# Mutating a minibinder against a bacterial protein-tyrosine-phosphatase

Target, a bacterial protein-tyrosine-phosphatase (possibly one domain of it): MDVKHIKILFICSRNKWRSLTAEKIFHGFNGYEVRSAGTEENARIKVTSGHIGWADIIFVMEKKHNRRLKTKFGSQIYTKKIICLDIPDDYRFMDIELIEILKSRLSEYIDVPE

Starting minibinder, 87 residues: GPEEEAAKLYHRLRLQVVFFGRVVARLVLKMKEPGVSPEERASYIRRIRRAQRAMRKAIEAARASGLDPSELEAIFDRLDAEFRRLL

A model of the two together, with the target as the first chain:
């Protein structure tokens, strides 16, 4: 009946490299709606309760991001599916290693571009 | 059922081998570029070996689960042979 339409939020600290790369990889792919944001005050786009409410599933790059989300958003977060990818802050935007690591780790949870 | 679950596991493990294999292939090409400094070369080698460990992990997971790892091993072995020729 209806087209499956999953809303995916990618989170890292500054939303400059890891989460933004993830958003770029999945833009226009498989009918997913994708957004990204950061946990730090100086992030490119800072995560809001609007992002949390919008998302069907949240992928964070490190365990500290999960903790920051839980601290800031409380009960709103505890109802959300949050998965930590364990990707360190070692990569620049669209780094080929980052792209392949993201695809490999995300493939357990969602379809990924080949 | 169990056959469907095995196929899903194999597909996921194969993607890990293929994706990290692309990392190995790209870094091997970077090692061949002119003007690579000793520091850059050492960095490429470390990153290749890290990607190879991720590939081996998927291959061993396939074997431990009773899945035939031979296609995955062939991918690894071909790329490893190219890498070793540069050492």
């Amino acid at each position: 009946m209806d087209v499956k339409h999953i809303k995916i939020l990618f989170i890292c600290s500054r939303n400059k490299w890891r989460s933004l790369t993830a958003e770029k990889i999945f833009h226009g792919f498989n009918g997913y709606e994708v957004r990204s944001a950061g946990t730090e005050e100086n992030a490119r786009i800072k995560v809001t309760s609007g992002h949390i409410g919008w998302a069907d599933i949240i992928f964070v790059m490190e365990k500290k991001h999960n903790r920051r989300l839980k601290t800031k958003f409380g009960s709103q977060i505890y109802t959300k599916k949050i998965i930590c990818l364990d990707i360190p802050d070692d990569y620049r935007f669209m780094d080929i290693e980052l792209i392949e690591i993201l695809k490999s780790r995300l493939s357990e949870y969602i379809d990924v571009p080949e | 059922g169990p056959e469907e679950e095995a196929a899903k596991l194999y597909h996921r493990l194969r993607l890990q081998v293929v994706f990290f294999g692309r990392v190995v292939a790209r870094l091997v090409l970077k090692m061949k570029e002119p003007g690579v400094s000793p520091e850059e070369r050492a960095s490429y080698i470390r990153r290749i070996r890290r990607a190879q460990r991720a590939m081996r992990k998927a291959i061993e997971a396939a074997r431990a689960s009773g899945l035939d790892p031979s296609e995955l091993e062939a991918i690894f072995d071909r790329l490893d042979a190219e890498f070793r020729r540069l050492l």

The site was a helical stretch of the target from I96 to Y109, plus the loops on either side. It was rich in glutamates (E97, E100, E108, E114), mixed with basic K103 and R105, small polar S104 and S107, and hydrophobic I96, I101 and V112. The starting binder laid helix 1 against this surface, while R47 and R50 on its helix 2 formed salt bridges with target E97.

All structures and outcomes here are a structural model's predictions, plausible but never verified by measurement. Each mutant was made from and compared with the parent, meaning the best design at that point.

## 1. Q16M

Following Q16M, the complex was predicted to be less stable. Binder Q16, on helix 1, only grazed target S104, so there was little direct contact to lose. The methionine mutant could not be placed reliably on the target, and the contacts did not explain the decline. The starting design remained the parent.

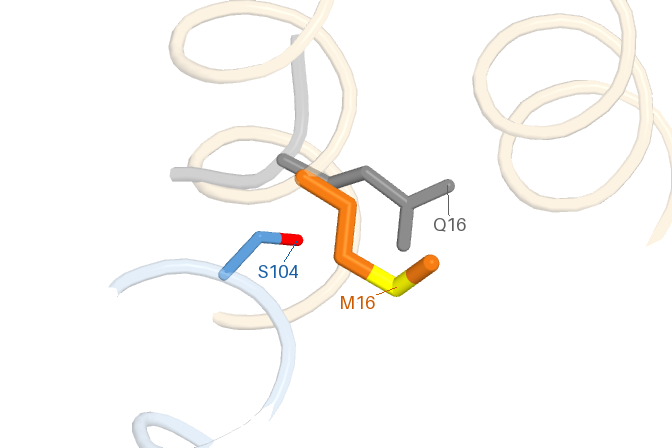
Q16M beside target S104, with the old side chain in gray, the new one in orange and the target in blue. Each close-up shows one of several predicted models, with close polar atoms joined by dashes; only those that persist from model to model count as bonds in the text.

## 2. L15F

The binder with L15F was predicted to underperform the parent and was dropped. Binder L15, on helix 1, rested against E114 in the target's terminal loop. With phenylalanine, no dependable binding mode emerged, possibly because a large, rigid ring fitted poorly beside that loop.

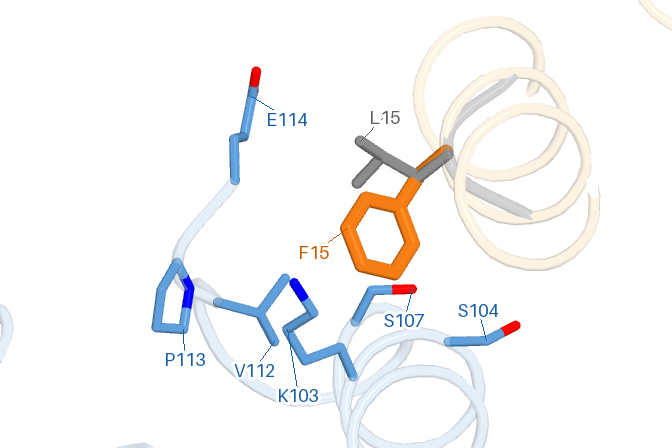
L15F overlaid on the parent's pose, with target K103, S104, S107 and V112 to E114.

## 3. L15N

In the computational screen, L15N was predicted to weaken binding, so leucine stayed. The mutant had no well-defined position on the target. Asparagine has little hydrocarbon ahead of its amide, and may have been unable to reproduce leucine's packing against target E114.

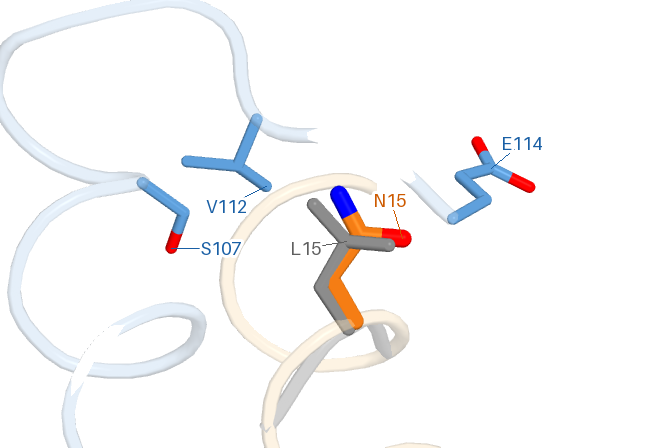
L15N overlaid on the parent's pose, with target S107, V112 and E114.

## 4. F20D

With F20D made, binding was expected to be far better. Binder F20, on helix 1, had packed against target I101 and S104. Aspartate gave up that packing and formed a hydrogen bond to S104.

Removing an aromatic ring and adding an acid opposite an acidic surface can look unpromising, but the immediate neighbor matters. A serine hydroxyl can donate a hydrogen bond to a carboxylate, whereas a phenyl ring covers it without offering a good polar partner. The smaller side chain may also have let the helices settle together more comfortably. The F20D mutant became the parent.

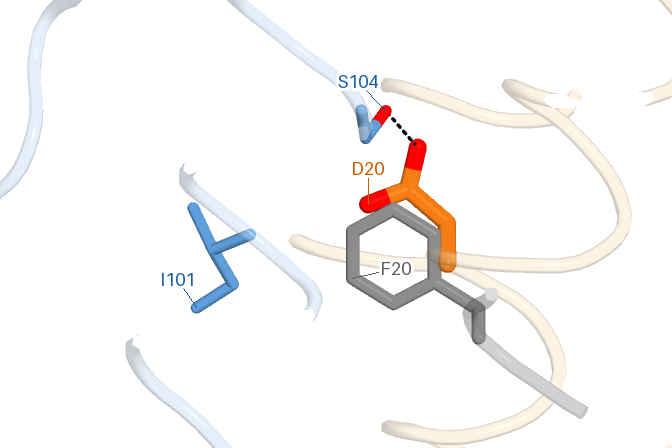
F20D with target I101 and S104.

## 5. Q16F

Against the target, the Q16F mutant was predicted to perform far worse than the parent and was discarded. In the F20D background, binder Q16 was hydrogen bonded to target S107. Phenylalanine could not supply that bond, and its rigid bulk may have been hard to accommodate, although there was no trustworthy complex in which to check.

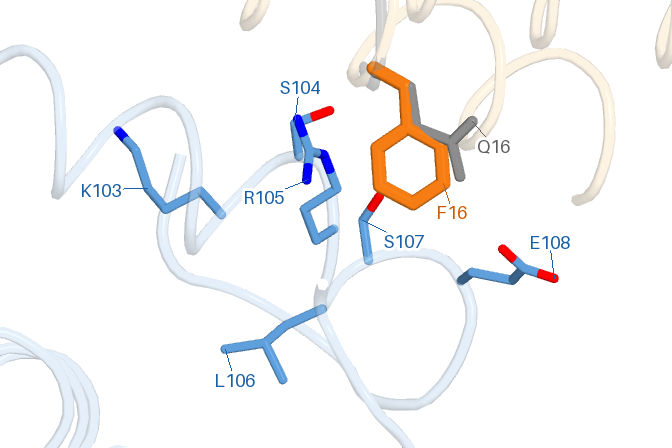
Q16F overlaid on the parent's pose, with target K103 through E108.

## 6. F19N

Following F19N, the modelled complex was far less stable, and F19 was kept. This helix 1 ring lay across target E100, K103, S104, V112 and E114, spanning the helix and the terminal loop. Even charged residues offer hydrocarbon stems for a ring to lean on. Asparagine was probably too small and polar to do the same, and the mutant found no convincing placement.

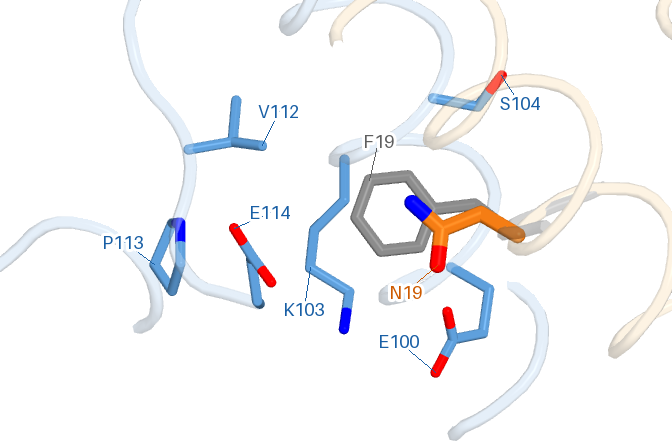
F19N overlaid on the parent's pose, with target E100, K103, S104 and V112 to E114.

## 7. Q16D

The binder with Q16D was predicted to fall far short of the parent and was set aside. Its binding geometry was uncertain. Aspartate is shorter than glutamine, so it may have missed the hydrogen bond to target S107 while bringing negative charge near target E108. The residue that helped at binder position 20 did not transfer to a position one helical turn away.

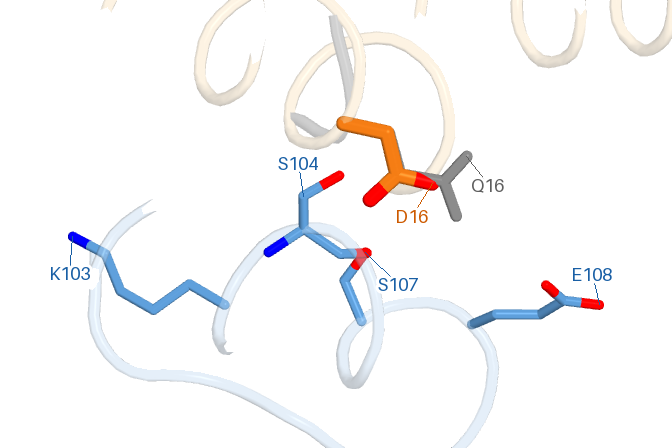
Q16D overlaid on the parent's pose, with target K103, S104, S107 and E108.

## 8. L27Q

In the screen, L27Q was predicted to weaken binding sharply, leaving the parent unchanged. Binder L27, farther along helix 1, packed against target E97, and the glutamine mutant gave no reliable complex. Leucine's nonpolar tip may have supported this end of the interface in a way that an amide could not.

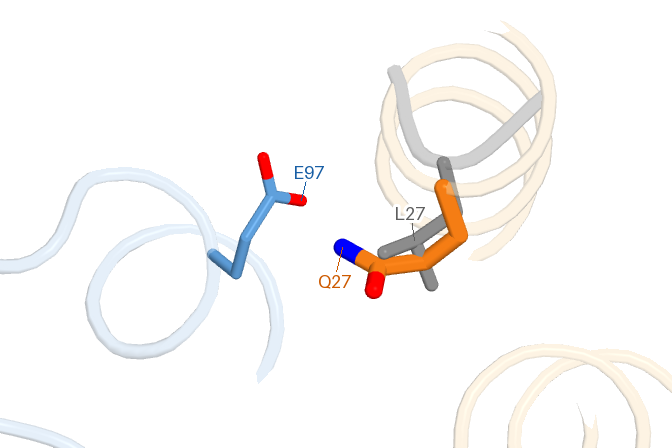
L27Q with target E97.

## 9. Q16M

When Q16M was made in the F20D parent, binding was expected to be better. Binder Q16's hydrogen bond to target S107 gave way to M16 packing against target E108, with a backbone hydrogen bond to target S104. Elsewhere, binder R12 stopped packing against E108, and binder R22 no longer sat close to the like charge of target K103.

The same mutation had hurt the starting design, which differed only at position 20. Plausibly, D20 seated the helix so that a flexible methionine could lie along the stem of E108. A rejected mutation can therefore deserve another look once a neighbor has changed. F20D+Q16M became the parent.

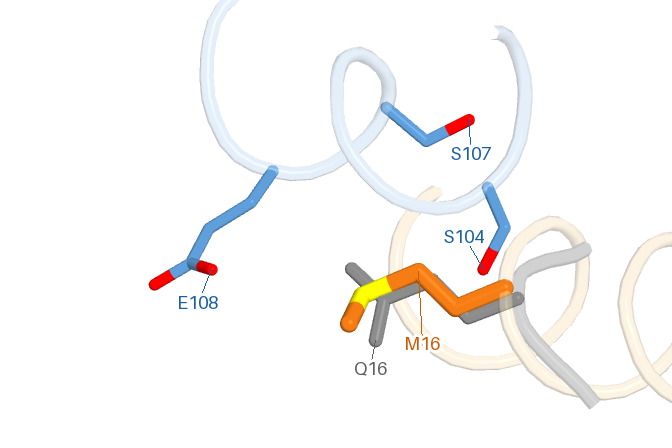
Q16M with target S104, S107 and E108.

## 10. F19R

Against the target, the F19R mutant was computed to perform far worse than the parent. Binder F19 had packed against target E100, K103, S104 and V112. Arginine retained the K103 and S104 packing, formed a salt bridge with E100 and hydrogen bonded to the backbone of target P113.

However, the packing against V112 disappeared. Binder L15 and R22 also lost their packing against target E114 and E100, respectively, and binder M16 lost its backbone hydrogen bond. The new polar contacts apparently could not repay that wider disruption, so F19 stayed.

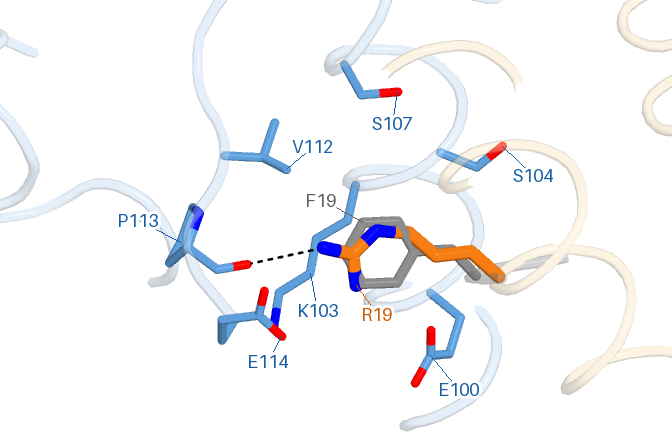
F19R with target E100, K103, S104, S107 and V112 to E114.

## 11. R12L

Following R12L, the complex was predicted to be much less stable, and arginine was retained. Binder R12, on helix 1, only brushed target S107 through D111 in this parent, yet the mutant lacked a credible binding mode. Such light contact did not explain so large an effect. Longer-range attraction to target E108 and D111 was one possibility.

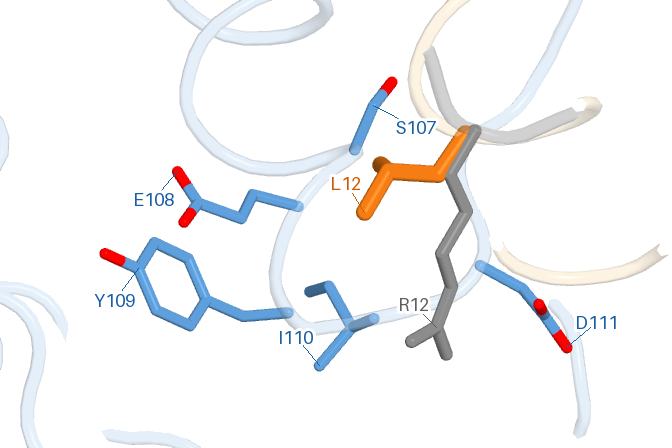
R12L overlaid on the parent's pose, with target S107 through D111.

## 12. L15Q

The binder with L15Q roughly matched the parent in predicted binding. Leucine's packing against target E114 was replaced by glancing contact with target S107, V112 and E114. Glutamine is longer and more flexible than asparagine, which may have let it occupy the space harmlessly, though the two were tried in different parents. With no clear gain, L15 was kept.

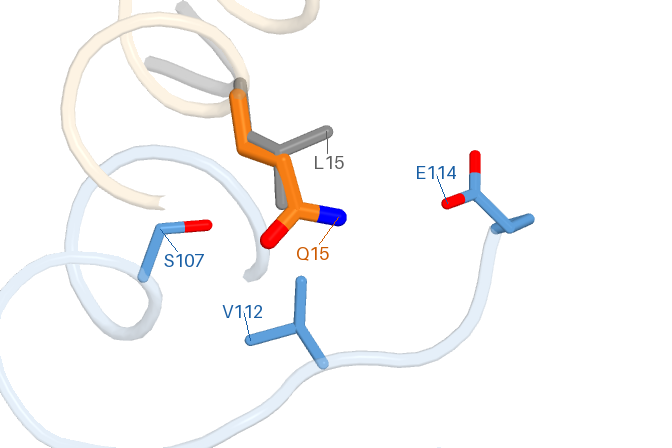
L15Q with target S107, V112 and E114.

## 13. K30E

In the computational screen, K30E was predicted to weaken binding and was not carried forward. Neither lysine nor glutamate at this helix 1 position made lasting contact with the target, but the mutant bound in a different pose. Direct contacts offered no explanation, although the charge reversal may have made the binder less suited to an acidic site.

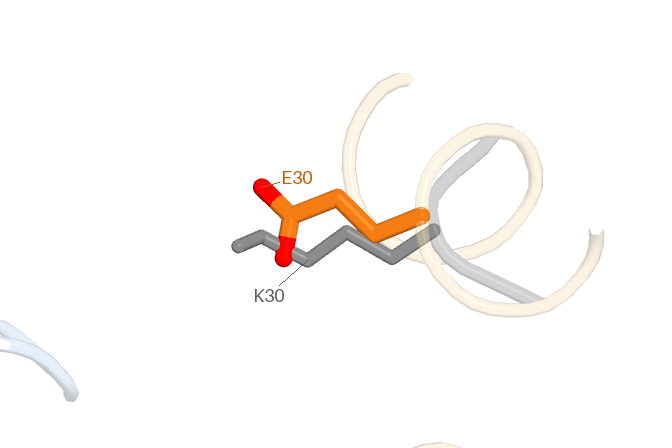
K30E with the parent overlaid on the mutant's pose and no target residue near enough to draw.

## 14. F19S

With F19S made, binding was expected to be far poorer, so the parent stood. Serine removed the ring that had covered target E100, K103, S104 and V112, and the binder's placement became uncertain. As with asparagine, the likely problem was the loss of a broad nonpolar surface.

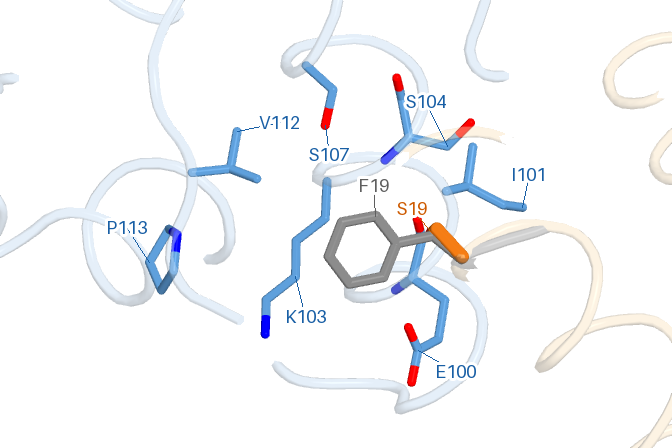
F19S overlaid on the parent's pose, with target residues including E100, K103, S104 and V112.

## 15. L15I

Against the target, the L15I mutant was predicted to fare far worse than the parent and was rejected. No reliable complex showed what became of leucine's contact with target E114. Isoleucine is the same size but branches next to the backbone, which changes its reach and suits a helix less well. Since glutamine had been tolerated, shape seemed to matter more here than hydrophobicity.

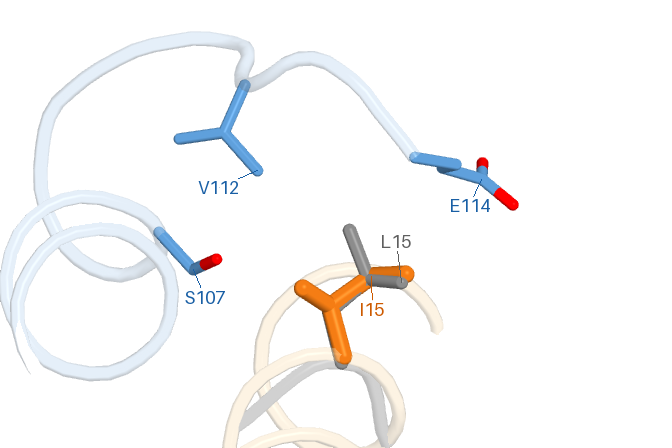
L15I overlaid on the parent's pose, with target S107, V112 and E114.

## 16. F19G

Following F19G, the modelled complex was far less stable, and F19 again stayed. Glycine left no side chain to lie between target E100, K103, S104 and V112, and no clear binding mode was found. It may also have loosened helix 1, though lost packing was the explanation that fitted every substitution here.

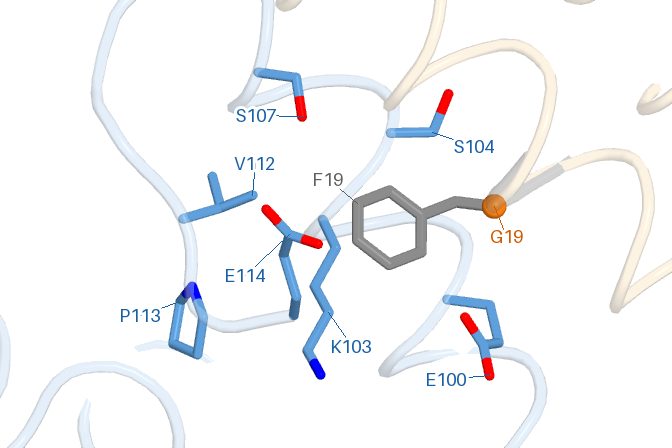
F19G overlaid on the parent's pose, with target E100, K103, S104, S107 and V112 to E114.

## 17. L27V

The binder with L27V was predicted to underperform the parent by a wide margin and was dropped. In this parent, binder L27 only skimmed target E97, and valine did the same. Binder R50 was no longer close to target R105, but separating like charges should, if anything, have helped. The contacts thus left the result unexplained. Valine's shorter reach or weaker preference for helices may have contributed.

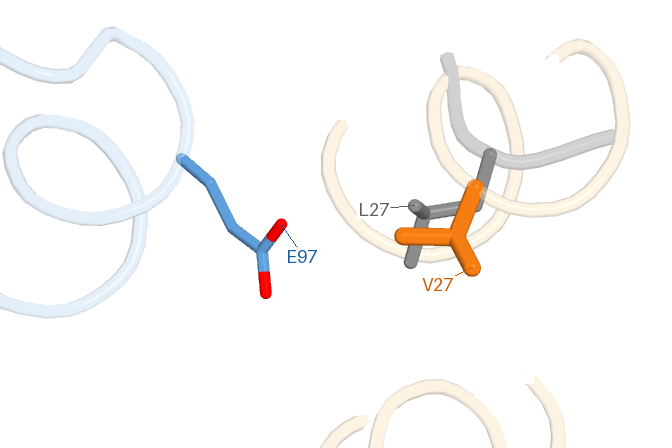
L27V with target E97.

## 18. L15E

In the screen, L15E was predicted to weaken binding greatly, so leucine remained. The mutant could not be positioned with confidence, but L15Q offered a useful comparison. Glutamine and glutamate have nearly the same shape, and only the neutral one was tolerated. That pointed to repulsion from target E114, the residue leucine had rested against.

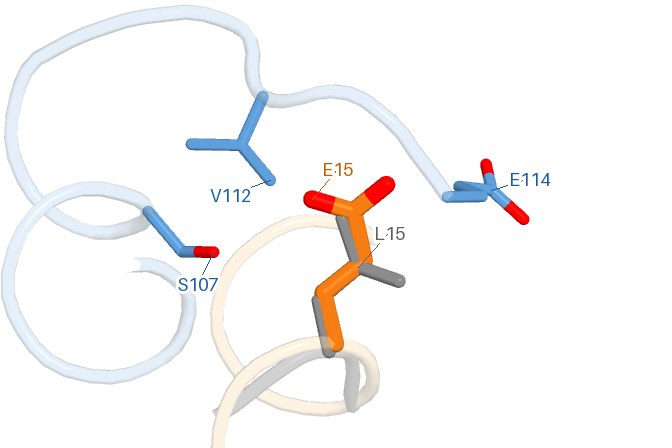
L15E overlaid on the parent's pose, with target S107, V112 and E114.

## 19. E5A

With E5A made, binding was expected to be comparable to the parent's. Binder position 5 lay early in helix 1, and neither glutamate nor alanine had a persistent contact with the target, consistent with a position outside the interface. The mutation was not adopted.

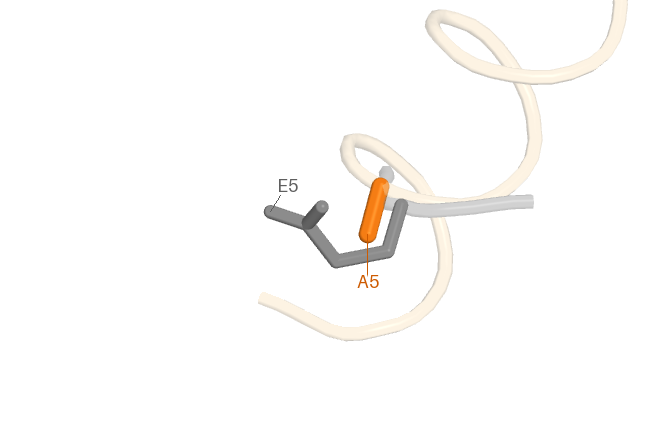
E5A, with no target residue near enough to draw.

## The best design and what this target wants

The best design was F20D+Q16M, predicted to bind far better than the starting design, with a confidently modelled interface.

Final sequence: GPEEEAAKLYHRLRLMVVFDGRVVARLVLKMKEPGVSPEERASYIRRIRRAQRAMRKAIEAARASGLDPSELEAIFDRLDAEFRRLL

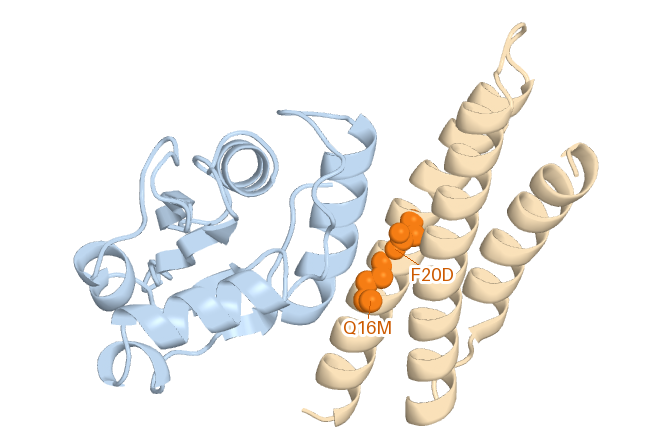
The whole final complex, with the target in pale blue, the binder in pale orange and the mutated side chains M16 and D20 as orange spheres.

The predictions favored an interface carried by binder positions 15, 16, 19 and 20 on helix 1. Position 20 did much better with an aspartate hydrogen bonded to target S104 than with a ring. Position 19 wanted its phenylalanine spread across target E100, K103, S104 and V112, and asparagine, serine, glycine and arginine were all far poorer. Position 16 favored a flexible methionine against target E108, but only with D20 present, and accepted neither phenylalanine nor aspartate. Position 15 suited leucine beside target E114 and tolerated glutamine, but not phenylalanine, asparagine, isoleucine or glutamate.

Around that center, binder V23 packed against target E97 and E100, and binder R26 against target I96. Binder R22 and R47 formed salt bridges with target E100 and E97, respectively, while binder R50 packed against target P88 and hydrogen bonded to Y91. These positions were never mutated, so their preferences remained untested.

The predictions also favored keeping binder R12, L27 and K30, despite their light or absent contacts. They argued against new acids at positions 15, 16 and 30, against swapping leucine for a beta-branched residue at 15 or 27, and against trading the broad packing of F19 for polar contacts.